The target is the large ribosomal subunit protein bL17 of Fervidobacterium nodosum.

Target sequence: MRHRMKRNKLNRYGSHRRSLMRNLAKEIIEHGTIMTTTVKAKVGKEYIEKLITKAVKAYKIKDENKEESIALRRQLFAELGDRKLVNKLVDEIAPKYTGRNGGYTRVIKVGQRRGDGAEVSVLQIVE

Starting binder sequence: DDINEEALTPAEGQEITDMLIRALSPRKRAIMERRRKKYEGLPLGKRLRQYAKTFAYVAAMKLQ

The predicted pose of the binder on its target:
């Protein structure tokens, strides 16, 4: 059962985890900067950076390899479930990062909130 | 879990603001405070979103 021993605290059920990840990605794509728990921010950072990598590639090759560009957009749609978000990611966000190889986001710890004491972080797409 | 800026009370907004300020070194706090004045006229939710953006920028600054 090796795969269960090193999972993040967000690893509950496959469909629940995918829904949570999709919602985190939607929030960061829409707002560019969000505040959430540190656990969600770290997991979301890994996920959104994979999406941005695909989006940057789709943007860069759209005139040279239209077939692969369309395939990458379809993969992004399978992840996000929303054409408007895919279009924003590929056509608005990705062009800003064609000169980068990763490092599209950062997580910055803020502190513990009152109540349950959960650690809060800012997750941001770097400008 | 997530912070809903649209539903925040003034007390919750102040807590978030205090958390952001306390997370910065003293020099960075001064920079953050000066920049916060730009957003004082905004509704609470929009103001806090701008504070989070400013915080990320200031926290990432390299000061000499």
């Amino acid at each position: 059962m090796r795969h269960r021993m090193k999972r993040n605290k967000l690893n509950r059920y496959g469909s629940h985890r995918r829904s949570l990840m999709r919602n985190l990605a939607k929030e960061i794509i829409e707002h560019g900067t969000i505040m959430t728990t540190t656990v969600k921010a770290k997991v979301g950072k890994e996920y959104i950076e994979k999406l941005i990598t695909k989006a940057v590639k789709a943007y860069k090759i759209k005139d040279e390899n239209k077939e692969e560009s369309i395939a990458l957009r379809r993969q992004l749609f399978a992840e996000l479930g929303d054409r408007k978000l895919v279009n924003k990611l590929v056509d608005e966000i990705a062009p800003k990062y064609t000169g980068r190889n990763g490092g599209y986001t950062r997580v910055i710890k803020v502190g513990q909130r009152r109540g349950d004491g959960a650690e809060v972080s800012v997750l941001q797409i770097v400008e | 879990d997530d912070i809903n800026e649209e539903a925040l009370t003034p007390a919750e907004g102040q807590e978030i603001t205090d958390m952001l300020i306390r997370a910065l070194s003293p020099r960075k706090r001064a920079i953050m405070e000066r920049r916060r004045k730009k957003y004082e006229g905004l509704p609470l939710g929009k103001r806090l979103r701008q504070y989070a953006k400013t915080f990320a920028y200031v926290a990432a600054m390299k000061l000499q």

All structures and binding changes described here are predictions of a computational model, not measurements.

The first mutant carries Phe55Ile, and is predicted to bind the target far less readily than the starting design. Phe55, in the binder's third helix, rests against Ile108, Val110 and Val122 on the target's strands. With isoleucine there, no reliable bound arrangement emerges. Both side chains are hydrophobic, so this patch probably needs the reach and broad face of the ring. The starting design remains the incumbent, the best design so far and the parent of the next mutant.

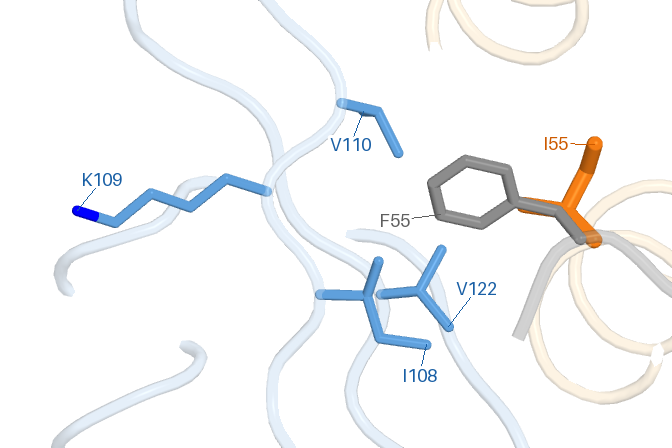
Phe55Ile, with the old side chain in gray, the new one in orange, and target residues Ile108, Lys109, Val110 and Val122 in blue. Dashes in these pictures mark polar contacts in a single prediction; only those that persist from model to model count as bonds in the text.

For predicted binding, Asp2Ile is highly beneficial. In the binder's N-terminal loop, Asp2 forms a hydrogen bond to target Thr36 and a salt bridge with target Lys40, whereas isoleucine lies against Leu24 and Glu27 on a target helix. Its neighbours adjust: the backbone of binder Asp1 switches its hydrogen bond from target Arg113 to Thr36, binder Ile3 pairs backbone to backbone with target Met35, and binder Glu5 meets the same methionine. A nonpolar anchor seems to seat the whole loop better. This mutant becomes the incumbent.

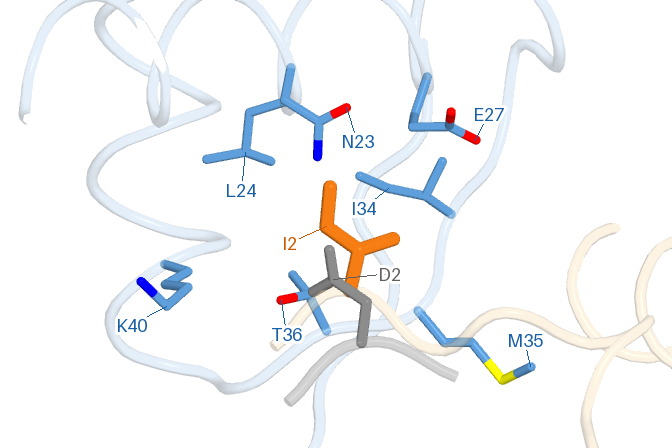
Asp2Ile, with target residues including Leu24, Glu27, Thr36 and Lys40.

Following Met19Ala, modelled binding is sharply reduced. Met19 extends from the binder's first helix across the target strand from Val110 to Arg113 and also reaches target Val120. The alanine mutant cannot be placed on the target with confidence, plausibly because a methyl group leaves this surface uncovered. Met19 is retained.

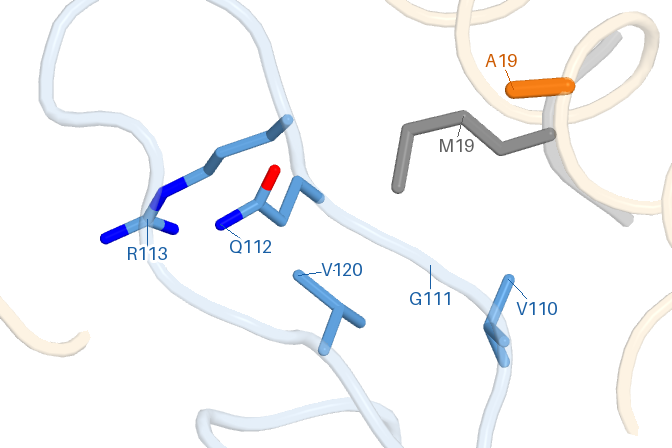
Met19Ala laid onto the earlier design's pose, beside target Val110 to Arg113 and Val120.

Together, Asp1Thr and Glu15His seem to diminish predicted affinity severely. In the incumbent, binder Asp1 forms a salt bridge with target Lys40, while Glu15, in the first helix, leans on the target loop residue Arg114 and hydrogen-bonds to its backbone. The double mutant yields no dependable complex. Removing acidic groups beside basic target residues may be the cause, but the effects of the mutations cannot be separated here. Neither is kept.

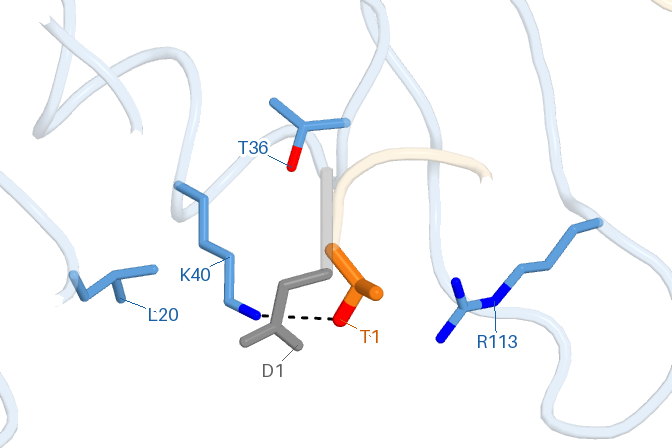
Asp1Thr, with target Leu20, Thr36, Lys40 and Arg113.

The next mutant combines Leu20Met and Tyr57Asn, and its computed affinity is improved. In the binder's first helix, Leu20 sits against target Val110, which methionine only grazes. In the third helix, Tyr57 hardly reaches target Arg106, whereas asparagine hydrogen-bonds to target Arg106 and Gln124. Binder Ile2 also gains contact with target Ile34, binder Phe55 meets target Lys109, and the backbone of binder Lys53 bonds to Gln124. A compact amide plausibly suits this polar patch, although neither mutation can be credited alone. Both pass into the new incumbent.

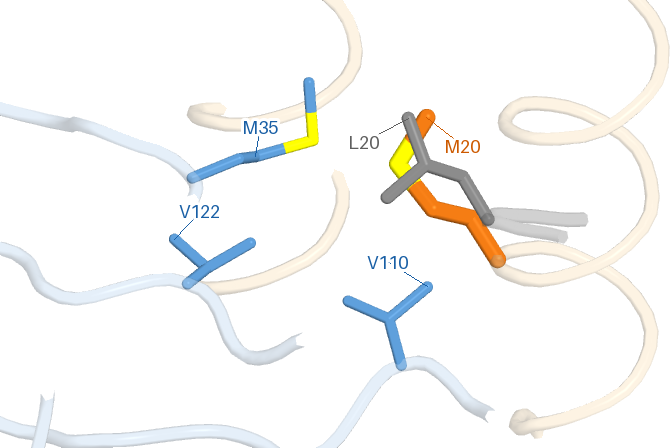
Leu20Met, with target Met35, Val110 and Val122.

With Asn57Arg in place, the binder roughly matches the incumbent in predicted binding. Arginine gives up the hydrogen bonds to target Arg106 and Gln124 and forms a salt bridge with target Glu127. Elsewhere, binder Asp1 loses a salt bridge with target Arg113, and binder Arg49 parts from target His31. The gain and the losses appear to cancel, and Asn57 stays.

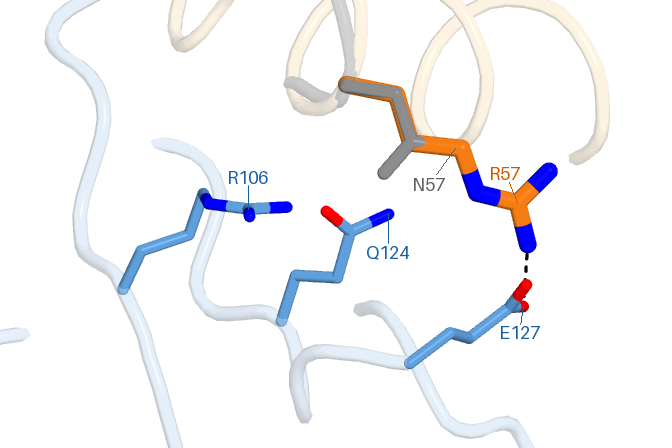
Asn57Arg, with target Arg106, Gln124 and Glu127.

Carrying Glu5Asp and Met19Arg, the binder is expected to bind much less readily. The shorter Asp5 loses the contact with target Met35. Arg19 touches target Gln112 and hydrogen-bonds to its backbone, but leaves the rest of the surface that methionine covers. The contacts of binder Ile2 with target Ile34 and binder Phe55 with target Lys109 also lapse. A charge at position 19 may be poorly suited to this partly nonpolar site, though Glu5Asp could share the blame. The incumbent stands.

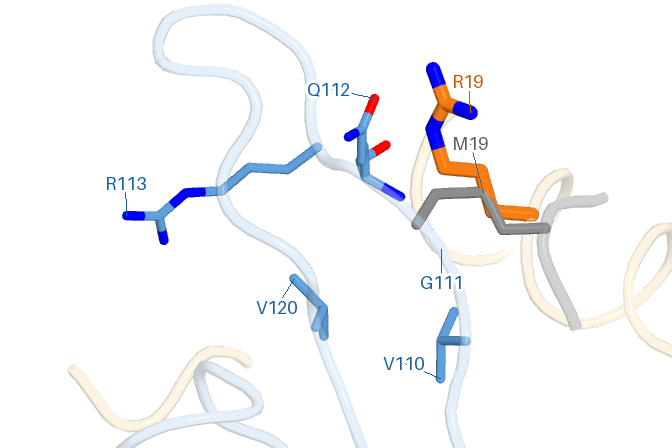
Met19Arg, with target Val110 to Arg113 and Val120.

For modelled binding, Ile16Val is detrimental. This residue of the binder's first helix contacts target Met35 in either form, but with valine, binder Ile2 loses target Ile34 and binder Phe55 loses target Lys109. Valine is one carbon smaller, and the looser fit may shift the binder enough to disturb distant contacts. Ile16 is kept.

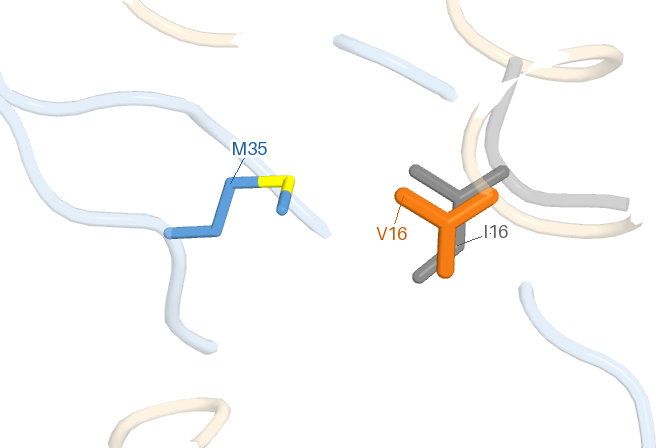
Ile16Val, beside target Met35.

Following Ile2Glu and Glu15Asp, predicted binding is reduced. Binder Glu2 still touches target Leu24 and gains a salt bridge with Lys40, but no longer lies against target Glu27 and Ile34. Binder Asp15 stays on target Arg114, exchanging the hydrogen bond to its backbone for a salt bridge. Binder Asp1 and Phe55 lose their links to target Arg113 and Lys109, respectively. The result agrees with a preference for a nonpolar residue at position 2, without isolating it, and both mutations are discarded.

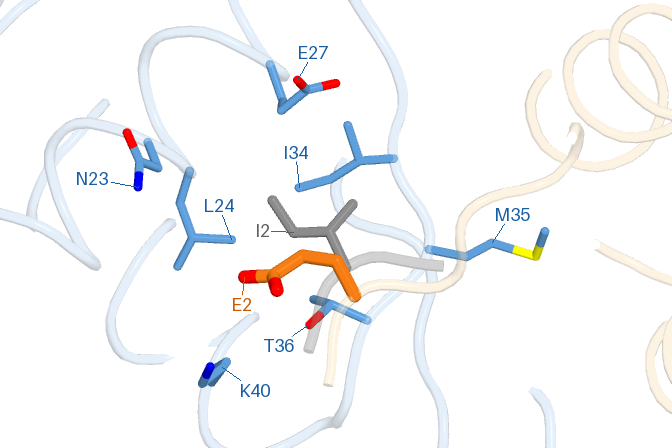
Ile2Glu, with target residues including Leu24, Glu27, Ile34 and Lys40.

Met19Glu appears to diminish computed affinity greatly. The packing of methionine along target Val110 to Arg113 and on Val120 gives way to a complex too uncertain to interpret. Glutamate has nearly the length of methionine, so length alone seems insufficient. The likely cost is that of stripping water from a carboxylate, even with target Arg113 nearby. The incumbent is unchanged.

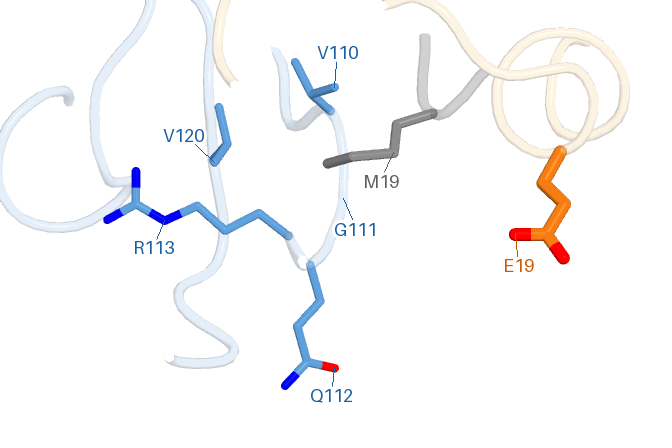
Met19Glu laid onto the earlier design's pose, beside target Val110 to Arg113 and Val120.

With Met19Val, predicted affinity is much worsened. Valine keeps contact with target Val110 and Gly111 but not with Gln112, Arg113 or Val120. Although binder Met20 now meets target Met35, binder Asp1, Ile2 and Lys53 lose their respective interactions with target Arg113, Ile34 and Gln124. Nonpolar character alone is apparently insufficient too: valine is short, and its branching next to the backbone is unfavorable in a helix. Methionine again stays.

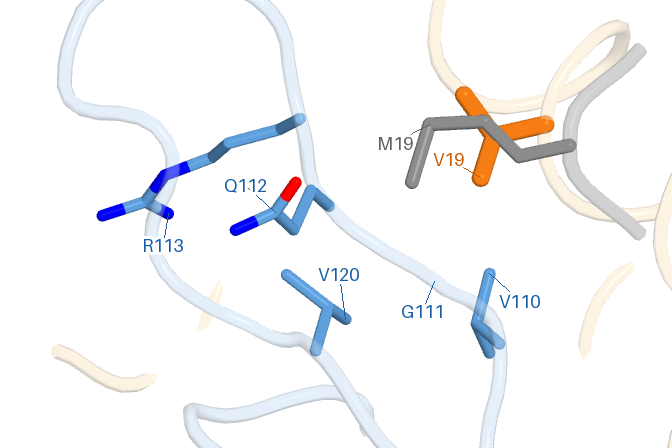
Met19Val, with target Val110 to Arg113 and Val120.

With Phe55Ile in place, now on the current background, the binder falls far short of the incumbent in modelled binding. The ring covers target Ile108, Lys109, Val110 and Val122, whereas isoleucine makes no lasting contact with the target, and neighbouring binder Ala56 comes away from Val122. The gains made elsewhere evidently do not compensate for the ring, and Phe55 is retained.

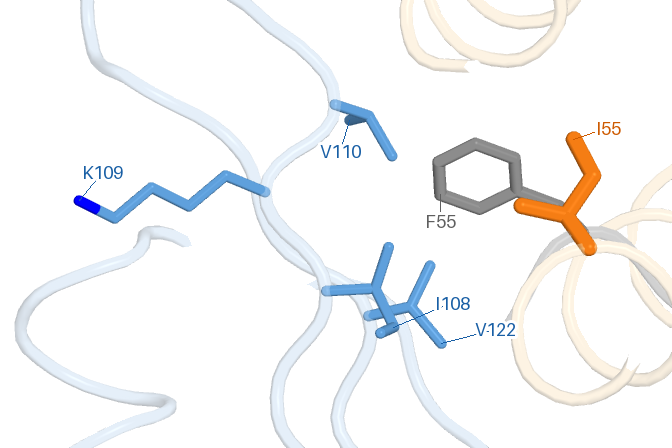
Phe55Ile, with target Ile108, Lys109, Val110 and Val122.

Given Glu5Phe, the binder is predicted to bind the target more readily. This loop position contacts target Met35 before and after, but an aromatic ring is probably a better partner than a carboxylate for the sulfur-bearing, nonpolar side chain. Binder Met20 also settles onto Met35, and binder Arg49 moves its hydrogen bond from target His31 to the backbone of target Thr33. These changes seem to outweigh the loss of the salt bridge from binder Asp1 to target Arg113 and of the contact between binder Ile3 and target Val120. The mutant becomes the incumbent.

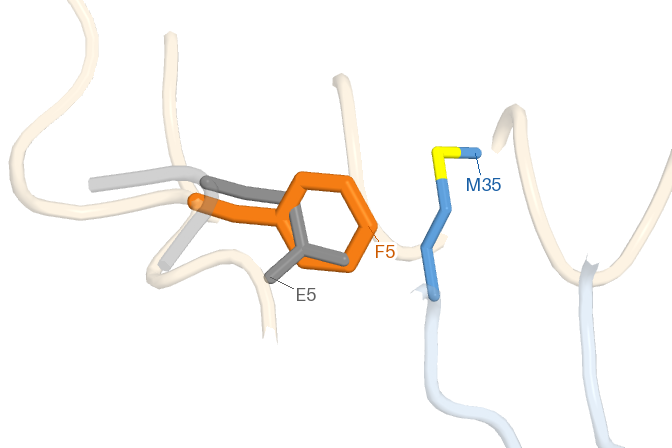
Glu5Phe, beside target Met35.

For computed binding, Ala52Thr is essentially neutral. Ala52, in the binder's third helix, only brushes target Thr33, Met35 and Val122, while threonine makes firmer contact with Val122. That gain may be offset by the loss of a salt bridge between binder Glu15 and target Arg114, and of the hydrogen bonds from binder Arg49 and Lys53 to target Thr33 and Gln124. The mutation is not carried forward.

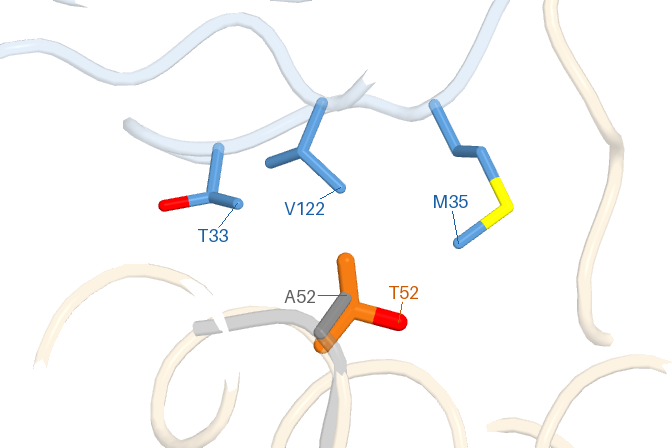
Ala52Thr, with target Thr33, Met35 and Val122.

Following Ala59Leu, predicted binding is greatly reduced. Either side chain touches target Ile108 from the third helix, but with leucine, binder Ala56 loses target Val122 and Gln124, and binder Ala23 loses target Val110. The larger residue probably acts as a wedge, lifting closely fitted helices off the target's strands. Ala59 stays.

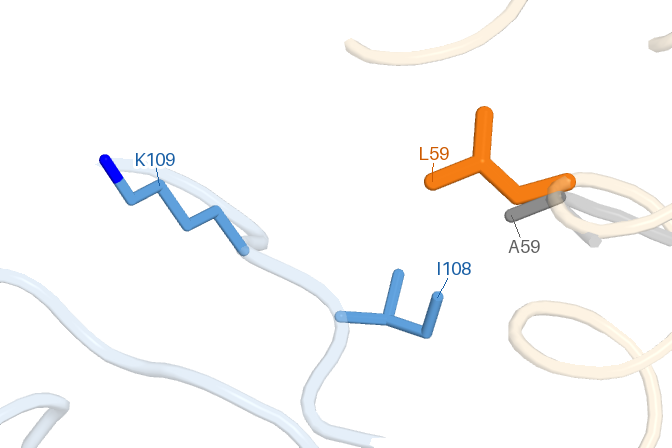
Ala59Leu, with target Ile108 and Lys109.

Arg22Lys and Arg34Lys together seem to leave modelled affinity intact. These positions, in the binder's first and second helices, have no persistent contact with the target before or after, and both keep their positive charge. Binder Met20 picks up a contact with target Val110 to no evident benefit, and the incumbent is retained.

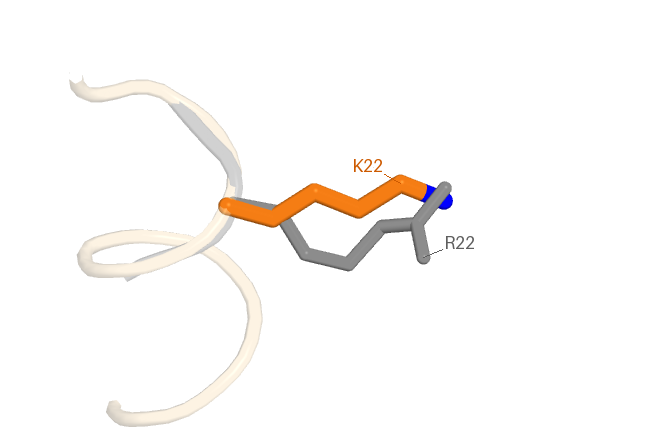
Arg22Lys, with no target residue close enough to be drawn.

In the Met19Leu mutant, predicted affinity is about maintained. Methionine spans target Val110 to Arg113, whereas leucine holds only to Gln112. Binder Met20 gains contact with target Val110, and binder Asp1 loses its salt bridge with target Lys40. The contacts alone do not explain why leucine fares so much better than valine. It may be that leucine, like methionine, combines nonpolar character, adequate reach and a good fit to a helix. With no clear gain, Met19 remains.

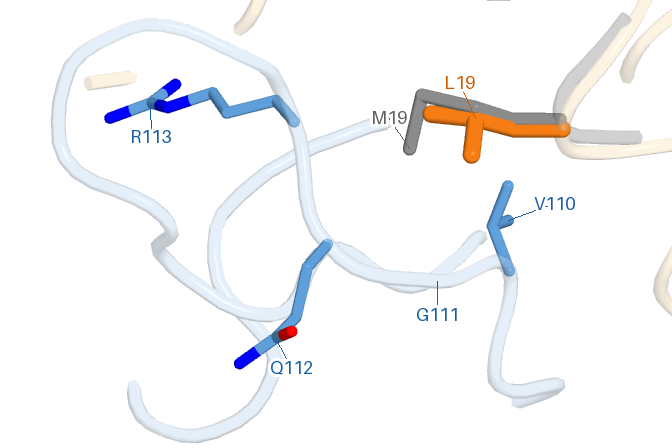
Met19Leu, with target Val110, Gly111, Gln112 and Arg113.

With Ile3Met and Glu15Gln in place, the binder is computed to be about level with the incumbent. Binder Met3 preserves both the packing against target Met35 and the backbone pairing with it, a bond that requires no particular side chain. Binder Gln15 still lies against target Arg114, but without the salt bridge or hydrogen bond, which suggests that these add little. Neither mutation is adopted.

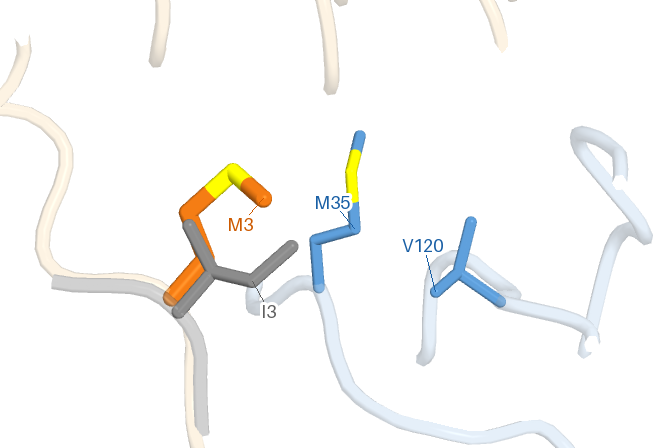
Ile3Met, with target Met35 and Val120.

Bearing Glu15Phe, the binder is expected to bind much as before. Phenylalanine rests on target Arg114 and forfeits the salt bridge and hydrogen bond made by glutamate. Those polar bonds thus appear dispensable, perhaps because water competes for them or because a ring lying on arginine offers similar value. The incumbent keeps Glu15.

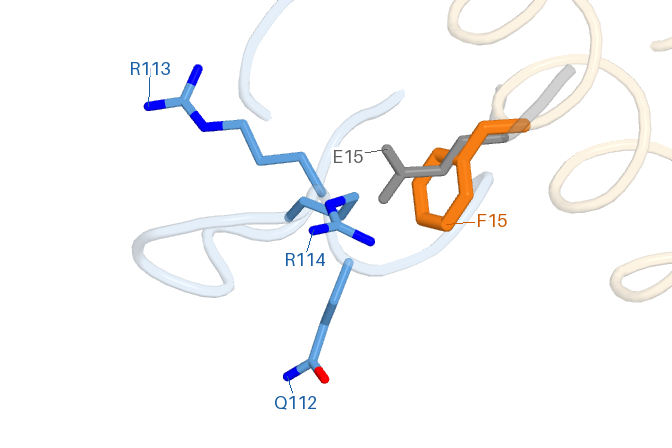
Glu15Phe, with target Gln112, Arg113 and Arg114.

The best design of the series therefore carries Asp2Ile, Glu5Phe, Leu20Met and Tyr57Asn. Its predicted binding is far better than that of the starting design, and its interface is modelled with confidence.

Final binder sequence: DIINFEALTPAEGQEITDMMIRALSPRKRAIMERRRKKYEGLPLGKRLRQYAKTFANVAAMKLQ

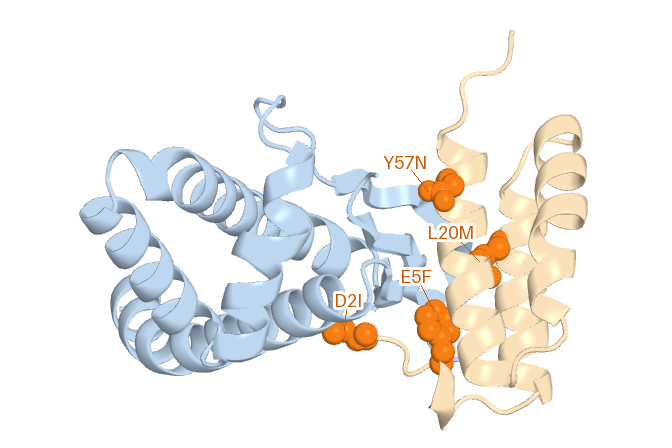
The whole final complex, with the target in pale blue, the binder in pale orange and the side chains that differ from the start as orange spheres.

Against bL17, the predictions favor a binder that covers the exposed strands with nonpolar side chains of well-matched size. Binder positions 55 and 19 carry much of the interface. Position 55 favors phenylalanine over target Ile108, Val110 and Val122, and position 19 favors methionine or leucine beside the target strand around Gln112. Target Met35 is a further focus, best surrounded by isoleucine at binder position 16, an aromatic ring at position 5 and backbone pairing from position 3. At position 2, a hydrophobic residue facing target Leu24, Glu27 and Ile34 is preferred to an acid, even one that forms a salt bridge. Binder Met20 and Asn57 are favored as a pair, with the amide bonding to target Gln124.

The predictions leave latitude at binder position 15, accept threonine at 52 and arginine at 57, and tolerate lysine at 22 and 34, away from the interface. Binder Asp1 is prudent to keep near target Lys40, although it is never changed alone. What they disfavor is a short or charged residue at position 19, isoleucine in place of the ring at 55, a smaller side chain at 16, and added bulk at 59, where alanine appears to let the third helix lie close against the target.